The target was pyridoxamine 5'-phosphate oxidase from Micrococcales, possibly a single domain of it: MAESADDPTDDAELARRVLDDGRYLVLATADGDGNPWPTPVWFAREGRELVWVSRLGTRHSSNVVARSAVGVVVFETPVPVDGRPRAVYAEASAGEVPEPDRERCLAIFDRRSRAEGLGPWPVERVVAPAELRLFHAVVSRFFVLEPDRDVRREVELDL

The starting design was a 75-residue minibinder: SEKISQAQLDEVINFFRENDLEAAIDFALIMLPNPELADQMVKLYDEAKKEGKSDDEITDILIDFLEENADALIS

A model of the two together, with the target as the first chain:
């Protein structure tokens, strides 16, 4: 019998569900010397673009400015008792959202925020003198964990 | 637009209790549209950090601040 974990369609459905249900991602950053730092951030997603807000002076924000290459993981919580952890891993490039993209990315974040009963997000909340800034990561590759092996399998999401 | 519900305030306080202080501050700034109270919270955080207080001590200070200002945040 074909197992659900060996079916590429099931992998993509799992990944979309984990990404759509997830409220936080863990952002893996490093400074210019390569010192790693993991940070959970509350995020929104549209396609391959992950959007969050953070204070500019935080360690992960400084790291992203110094080094745009980041790793991402989104875990489903709670982990299923059957021992098959559901998580999506990603390779991405992150940075502060440049001004030409600010309104578009803010709309992505505002839409998720309003769906969760938060917001509104006028631009004044993410520019000086406000504490927060708008960040994004553009994912190049998504992965899920292969069943019965500790090996990540790349997935193509229907974006 | 400057007010939140009691349920939203409870959610912010519960985030602080999860002990990831930096994520909780960012979430609180997401939830608290009142700019004066948001600025006061950031100032309390900055002062406590400069004093060398632990993350647990700062968390308690910020939860106390939110509870002391609940009427201003909710109504």
């Amino acid at each position: 019998m074909a197992e659900s974990a060996d079916d590429p369609t099931d992998d993509a459905e799992l990944a979309r569900r984990v990404l759509d249900d997830g409220r936080y991602l863990v952002l893996a950053t490093a400074d210019g010397d390569g010192n790693p730092w993991p940070t959970p951030v509350w995020f929104a997603r549209e396609g391959r673009e992950l959007v969050w807000v953070s204070r500019l002076g935080t360690r992960h924000s400084s790291n992203v400015v110094a080094r745009s290459a980041v790793g991402v993981v989104v875990f489903e919580t709670p982990v299923p008792v059957d021992g098959r952890p559901r998580a999506v891993y990603a390779e991405a490039s992150a940075g502060e959202v440049p001004e030409p993209d600010r309104e578009r990315c803010l709309a992505i974040f505002d839409r998720r925020s309003r769906a969760e009963g938060l917001g509104p997000w006028p631009v004044e909340r993410v520019v000086a003198p406000a504490e927060l800034r708008l960040f994004h990561a553009v994912v190049s590759r998504f992965f899920v964990l292969e069943p019965d092996r500790d090996v990540r399998r790349e997935v193509e999401l229907d974006l | 637009s400057e007010k939140i519900s009691q349920a939203q305030l409870d959610e912010v306080i519960n985030f602080f209790r999860e002990n990831d202080l930096e994520a909780a501050i960012d979430f609180a700034l997401i939830m608290l549209p009142n700019p004066e109270l948001a600025d006061q919270m950031v100032k309390l955080y900055d002062e406590a950090k400069k004093e060398g207080k632990s993350d647990d001590e700062i968390t308690d200070i910020l939860i106390d601040f939110l509870e002391e200002n609940a009427d201003a945040l909710i109504s």

The target site combined a largely hydrophobic surface (Tyr24, Pro40, Trp42, Val53, Leu132) with a loop bearing Gly117, Leu118, Gly119 and Trp121. Its charged residues included Arg23, Arg55, Glu116, Arg125 and Glu131. The binder engaged it mainly through helix 2, with support from helices 1 and 3. All structures and binding outcomes were predictions drawn from modelled interfaces, and none was measured.

## Step 1: A24S/I30T/P33Q

A24S/I30T/P33Q was predicted to impair binding severely, and the starting design remained the running best. Binder Ile30 had rested against target Val53 and Trp121, whereas binder Ala24 and Pro33 had no stable partners. The variant could not be placed reliably, so its contacts offered no way to apportion the loss.

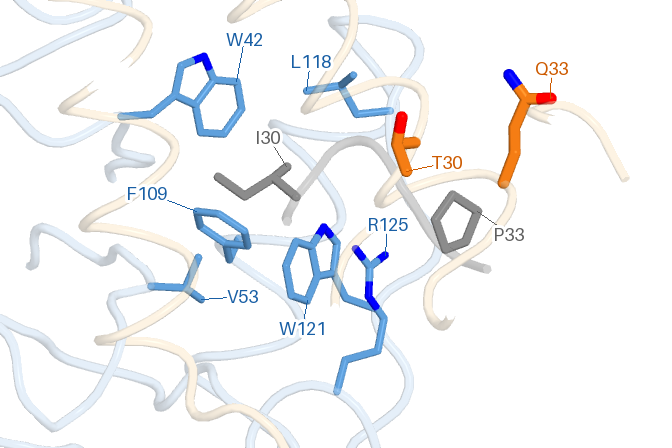
I30T and P33Q overlaid on the earlier pose near target Val53, Leu118 and Trp121, with old side chains gray, new ones orange and target residues blue. In every panel, a dashed line is a polar contact in that particular model; only those that persist from model to model count as bonds in the text.

## Step 2: D20N/Y45W

With D20N/Y45W, predicted affinity fell, and the pair was dropped. Binder Asn20 grazed target Pro38, Thr39 and Pro40, Trp45 leaned on target Arg55 more than the tyrosine had, and binder Glu22 reached target Thr58. These added contacts did not explain the decline.

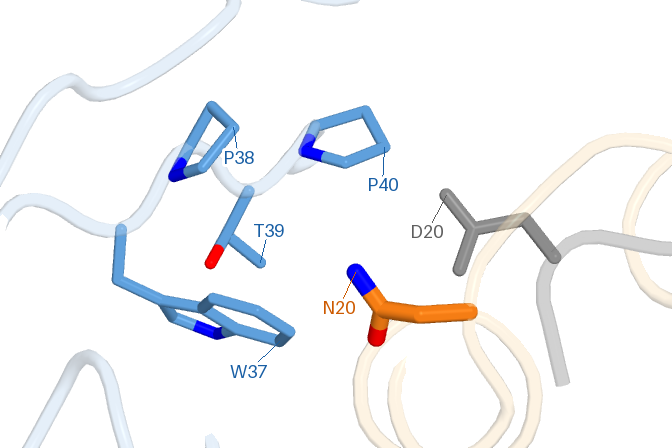
D20N beside target Trp37, Pro38, Thr39 and Pro40.

## Step 3: Q8I/L29F

Q8I/L29F greatly underperformed the running best in silico and had no dependable binding mode. Binder Gln8 had hydrogen-bonded to the backbone of target Gly117, which an isoleucine side chain cannot do. Binder Leu29 had fitted against target Arg55 and Leu132, where a ring may have been too bulky.

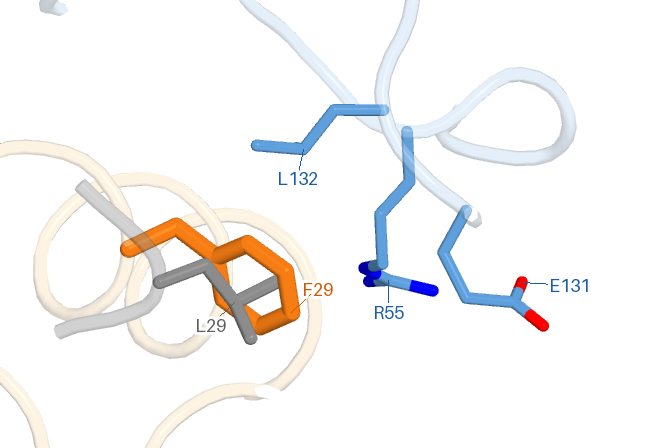
L29F with target Arg55, Glu131 and Leu132.

## Step 4: F15L/A23N

F15L/A23N left predicted affinity essentially unchanged and was not kept. The smaller binder Leu15 lost contact with target Tyr24, while binder Asn23 stayed against target Pro40 and was joined there by binder Phe27. The loss and gain may have offset each other.

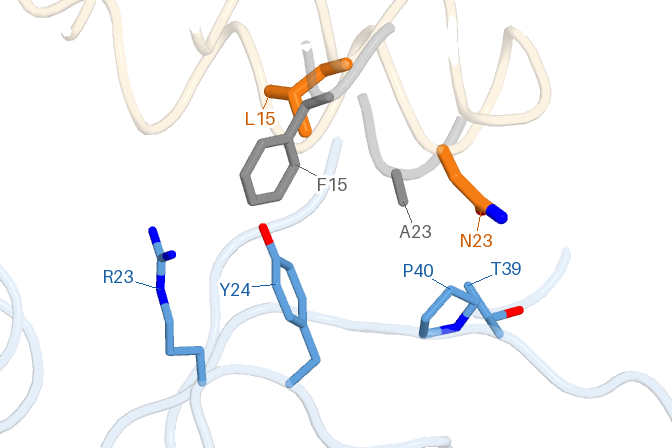
F15L and A23N near target Arg23, Tyr24, Thr39 and Pro40.

## Step 5: D46N

D46N was expected neither to help nor to hurt appreciably, so the starting design stood. In binder helix 3, Asp46 had no consistent partner and Asn46 only brushed target Glu131. Removing a negative charge near that glutamate apparently mattered little by itself.

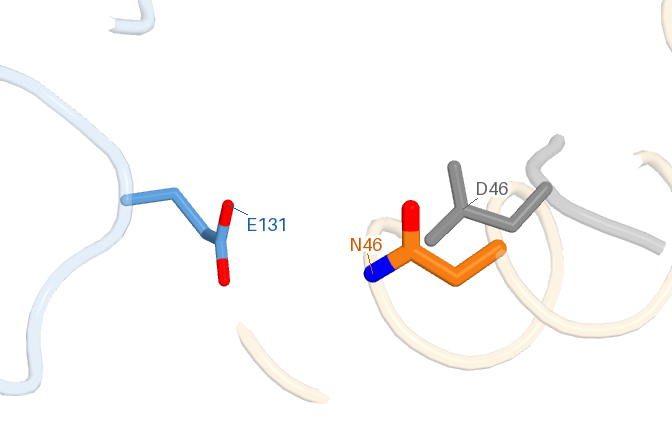
D46N next to target Glu131.

## Step 6: S5T/I25F/P33Q

The modelled interface deteriorated sharply with S5T/I25F/P33Q, which was discarded. Of the mutated binder residues, only Ile25 had held a steady contact, against target Arg55. A rigid phenylalanine might have crowded that arginine, but the variant's placement was uncertain and no mutation was isolated.

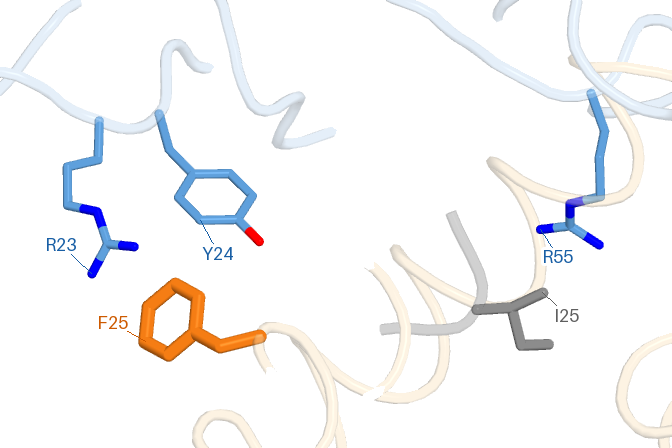
I25F overlaid on the earlier pose, with target Arg23, Tyr24 and Arg55.

## Step 7: M31Q

M31Q lowered predicted affinity and was not adopted. Met31, in binder helix 2, had lain against target Leu118. The variant gave no trustworthy pose, but in this setting a polar amide was plausibly a poorer partner for leucine than methionine had been.

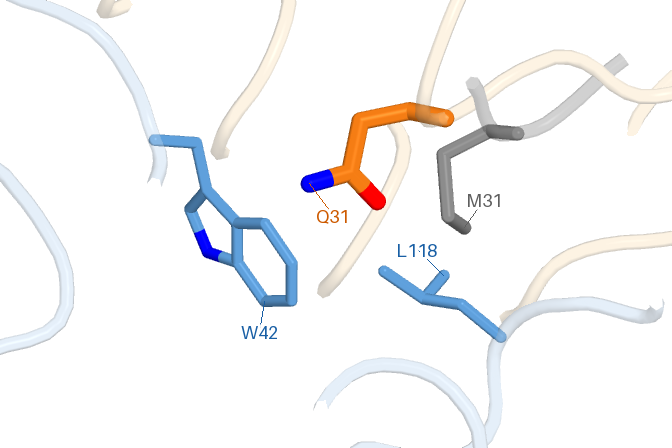
M31Q near target Trp42 and Leu118.

## Step 8: Q8E/D20E/F27W

Q8E/D20E/F27W underperformed the running best in silico. Binder Trp27 reached target Tyr24 as well as Trp42, but binder Glu8 lost the hydrogen bond to target Gly117, and position 20 remained unengaged. The salt bridge from binder Glu11 to target Arg23 also disappeared, as did the contact of binder Ile25 with target Arg55. These losses probably outweighed the larger ring's reach.

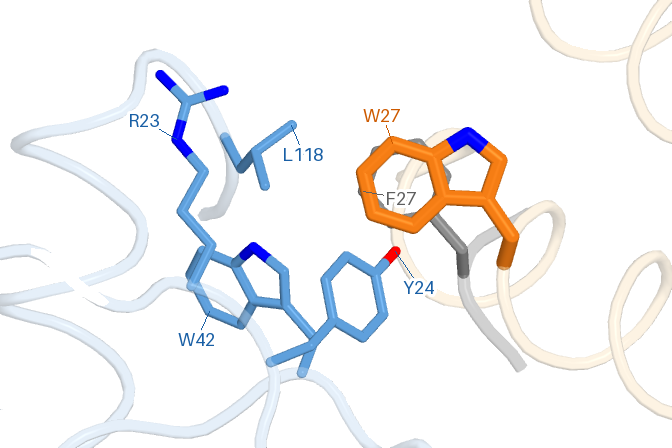
F27W among target Arg23, Tyr24, Trp42 and Leu118.

## Step 9: Q8Y/E11R/I30L

Predicted affinity fell steeply with Q8Y/E11R/I30L, leaving the running best unchanged. No reliable complex emerged. Binder Glu11 had paired with target Arg23, so charge reversal probably introduced repulsion. The other mutations may also have disturbed the bond to target Gly117 and the fit against target Val53 and Trp121.

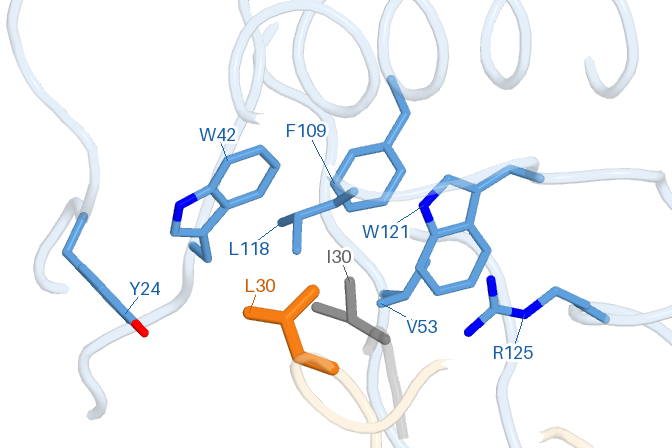
I30L with target Trp42, Val53, Phe109 and Trp121.

## Step 10: Q8R/V42L/D46N

Predicted affinity rose with Q8R/V42L/D46N, which became the running best. Binder Arg8 hydrogen-bonded to the backbone of target Glu116 instead of Gly117 and lay along target Leu118. Binder Leu42 kept the contact with target Glu131, binder Asn46 had no stable partner, and binder Met31 newly met target Trp42. Arginine's long chain and hydrogen-bonding tip offered a plausible explanation, though Q8R was not tested alone.

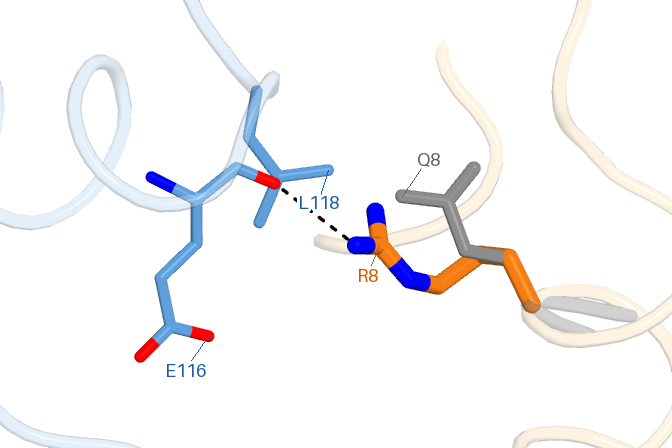
Q8R near target Glu116 and Leu118, with the old binder overlaid on the new pose.

## Step 11: M31Q

In the new background, M31Q was predicted to impair binding and was set aside. Binder Met31 had contacted target Trp42 and Leu118, whereas Gln31 only skimmed the leucine. The binder shifted, gaining contacts with target Arg125 and Glu131 but losing hydrogen bonds to target Tyr24 and Ser54 and packing against target Pro40. Methionine seemed to help seat this version of helix 2.

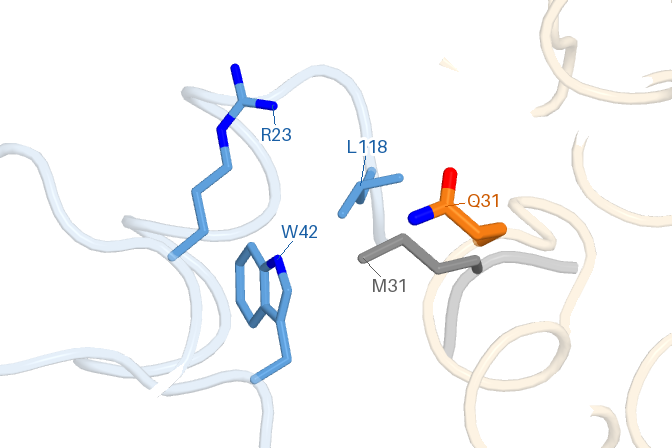
M31Q with target Arg23, Trp42 and Leu118.

## Step 12: D26E/M31V/L42V

The modelled interface deteriorated with D26E/M31V/L42V, and the step 10 design stood. Binder Glu26 preserved the bonds to target Ser54 and Arg55, and binder Val42 still met target Glu131, but the shorter binder Val31 no longer reached target Trp42. Contacts elsewhere with target Tyr24, Pro40 and Arg55 were lost, suggesting that altered side-chain lengths had unsettled the wider fit.

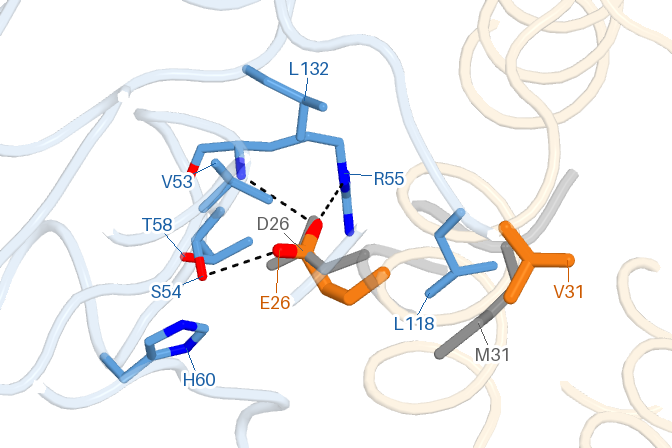
D26E and M31V near target Ser54, Arg55 and Leu118.

## Step 13: R8Y/L29W

R8Y/L29W was expected to hurt binding greatly and was rejected. Tyrosine replaced the binder arginine that had engaged target Glu116 and Leu118, while tryptophan added considerable bulk beside target Arg55 and Leu132. Without a credible pose, either mutation could have been responsible.

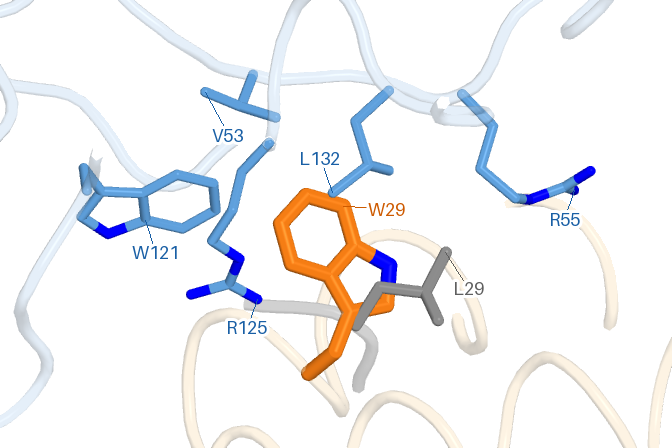
L29W among target Val53, Arg55, Trp121, Arg125 and Leu132.

## Step 14: N19I/L29F

N19I/L29F underperformed in silico and was not carried forward. Binder position 19 remained at the fringe of target Pro40. Binder Phe29 kept target Leu132 and made a backbone hydrogen bond to target Arg125, but gave up leucine's packing against target Arg55. That loss may have counted for more than the new contacts binder Phe27 and Ile30 made with target Pro40, Val41 and Phe109.

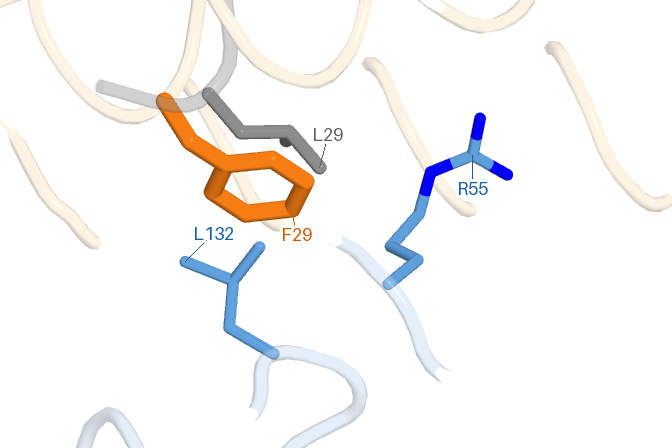
L29F beside target Arg55 and Leu132.

## Step 15: E22W

E22W caused a large fall in predicted affinity and was discarded. Binder Glu22 had held target Arg55 through a salt bridge and a backbone hydrogen bond. Tryptophan removed the charge and added bulk early in helix 2, either of which might explain why no convincing pose was found.

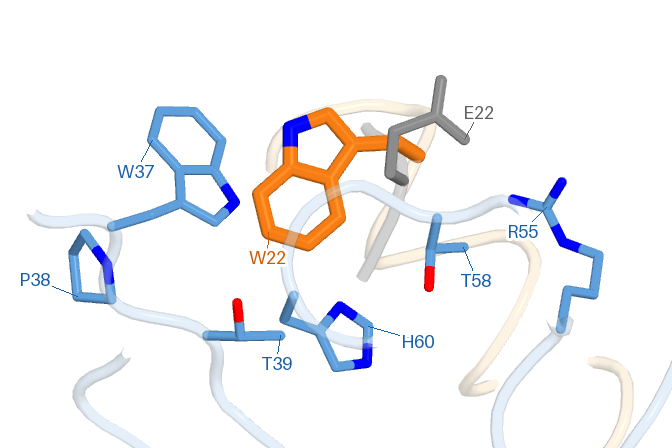
E22W near target Trp37, Arg55, Thr58 and His60.

## Step 16: P33Q

P33Q alone improved the modelled interface greatly and gave a new running best. Pro33, in the binder loop after helix 2, had made no lasting contact. Gln33 settled against target Leu118 and hydrogen-bonded to the backbone of target Gly119, while binder Asp20 gained contact with target Trp37. A flexible amide apparently suited this target loop, suggesting that the losses in steps 1 and 6 arose from the accompanying mutations or the earlier background.

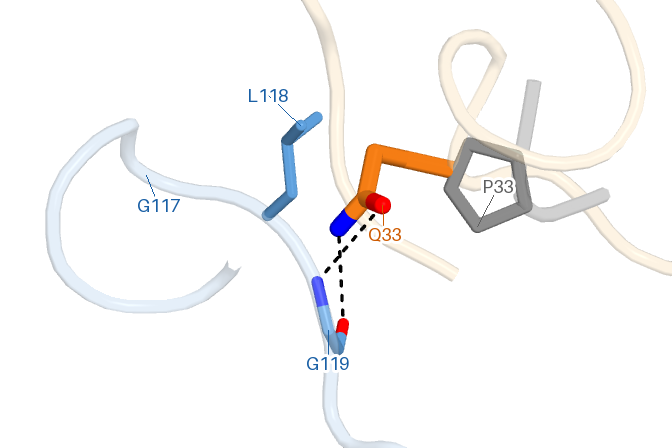
P33Q beside target Gly117, Leu118 and Gly119.

## Step 17: E11Y/Q33F/N46H

E11Y/Q33F/N46H was predicted to impair binding heavily, and the step 16 design was retained. Binder Glu11 had bonded to target Arg23 and Tyr24, and binder Gln33 to target Gly119, while binder Asn46 had no regular partner. The variant's position was unresolved, but tyrosine could not supply the salt bridge, nor phenylalanine a side-chain hydrogen bond.

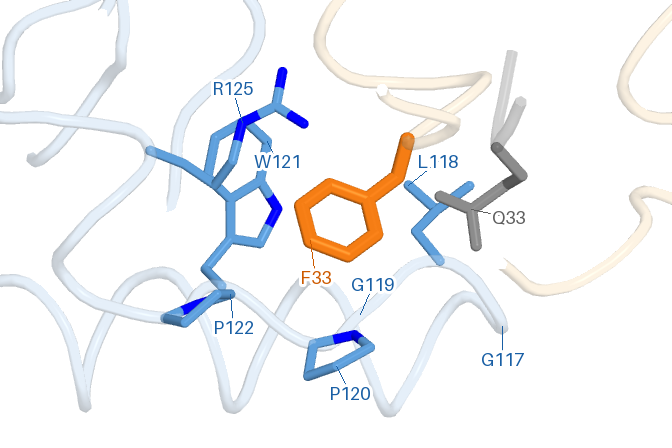
Q33F with target Leu118, Gly119, Pro120 and Trp121.

## Step 18: I30T/M31Q

I30T/M31Q outperformed the running best in silico and was kept. Binder Thr30 retained contact with target Trp42 and Trp121 but lost target Val53. Binder Gln31 only grazed target Arg23, Trp42 and Leu118, where methionine had packed against the latter two. The reduced contacts did not explain the gain. Since M31Q alone had twice been unfavorable, its effect may have depended on binder Thr30 or Gln33, or been outweighed by I30T.

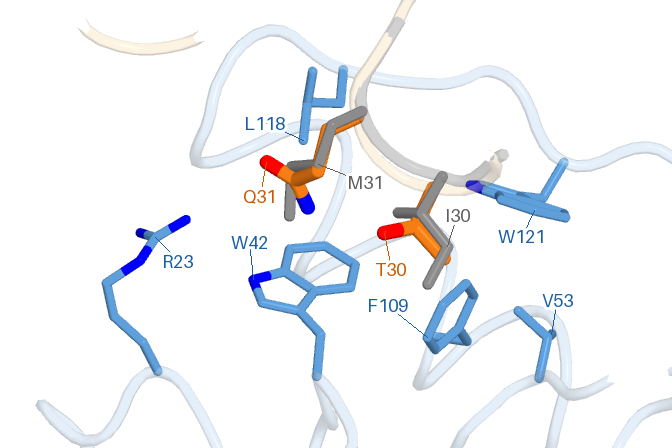
I30T and M31Q among target Arg23, Trp42, Val53, Leu118 and Trp121.

## The final design

The best design overall came from step 18, carried Q8R/I30T/M31Q/P33Q/V42L/D46N, and far outperformed the start in silico, with a confidently predicted interface. Its sequence was: SEKISQARLDEVINFFRENDLEAAIDFALTQLQNPELADQMLKLYNEAKKEGKSDDEITDILIDFLEENADALIS

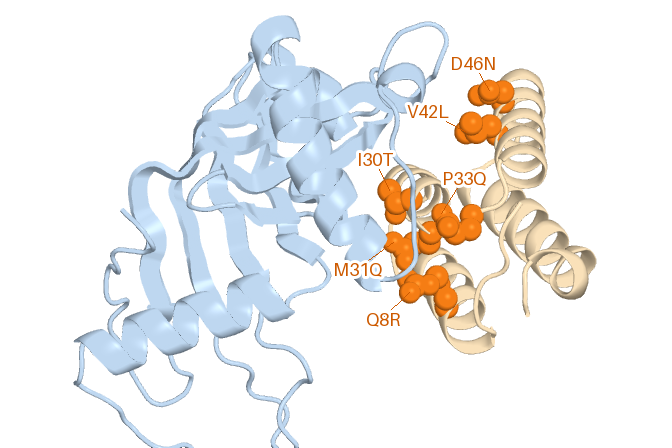
The final complex, with the target pale blue, the binder pale orange and side chains that differ from the start as orange spheres.

## What the predictions favored

The predictions favored a binder whose helix 2 surrounded target Arg55 with acidic and aliphatic side chains. In the final model, binder Asp26 supplied the salt bridge and bonded to target Ser54, binder Glu22 engaged target Arg55, Thr58 and Arg59, and binder Ile25 and Leu29 lay against target Arg55. Every variant with an aromatic residue at binder position 22, 25 or 29 underperformed, although only E22W was tested alone.

Aromatic rings were accommodated at binder Phe15 and Phe27, which together covered target Tyr24, Pro40 and Trp42. A compact, branched isoleucine or threonine at binder position 30 fitted against target Trp42 and Trp121. Binder position 31 appeared to depend on context: methionine was preferred alongside Ile30 and Pro33, whereas glutamine was accepted alongside Thr30 and Gln33.

Around this core, the models favored long polar side chains that could bond to the target's backbone while resting on its Leu118: most clearly glutamine at binder position 33, and probably arginine at position 8. They also favored keeping an acid at binder position 11 for target Arg23 and Tyr24. Replacing these polar residues with aromatic ones, reversing the charge at position 11 and adding bulk around target Arg55 all accompanied lower predicted affinity and were the changes to avoid.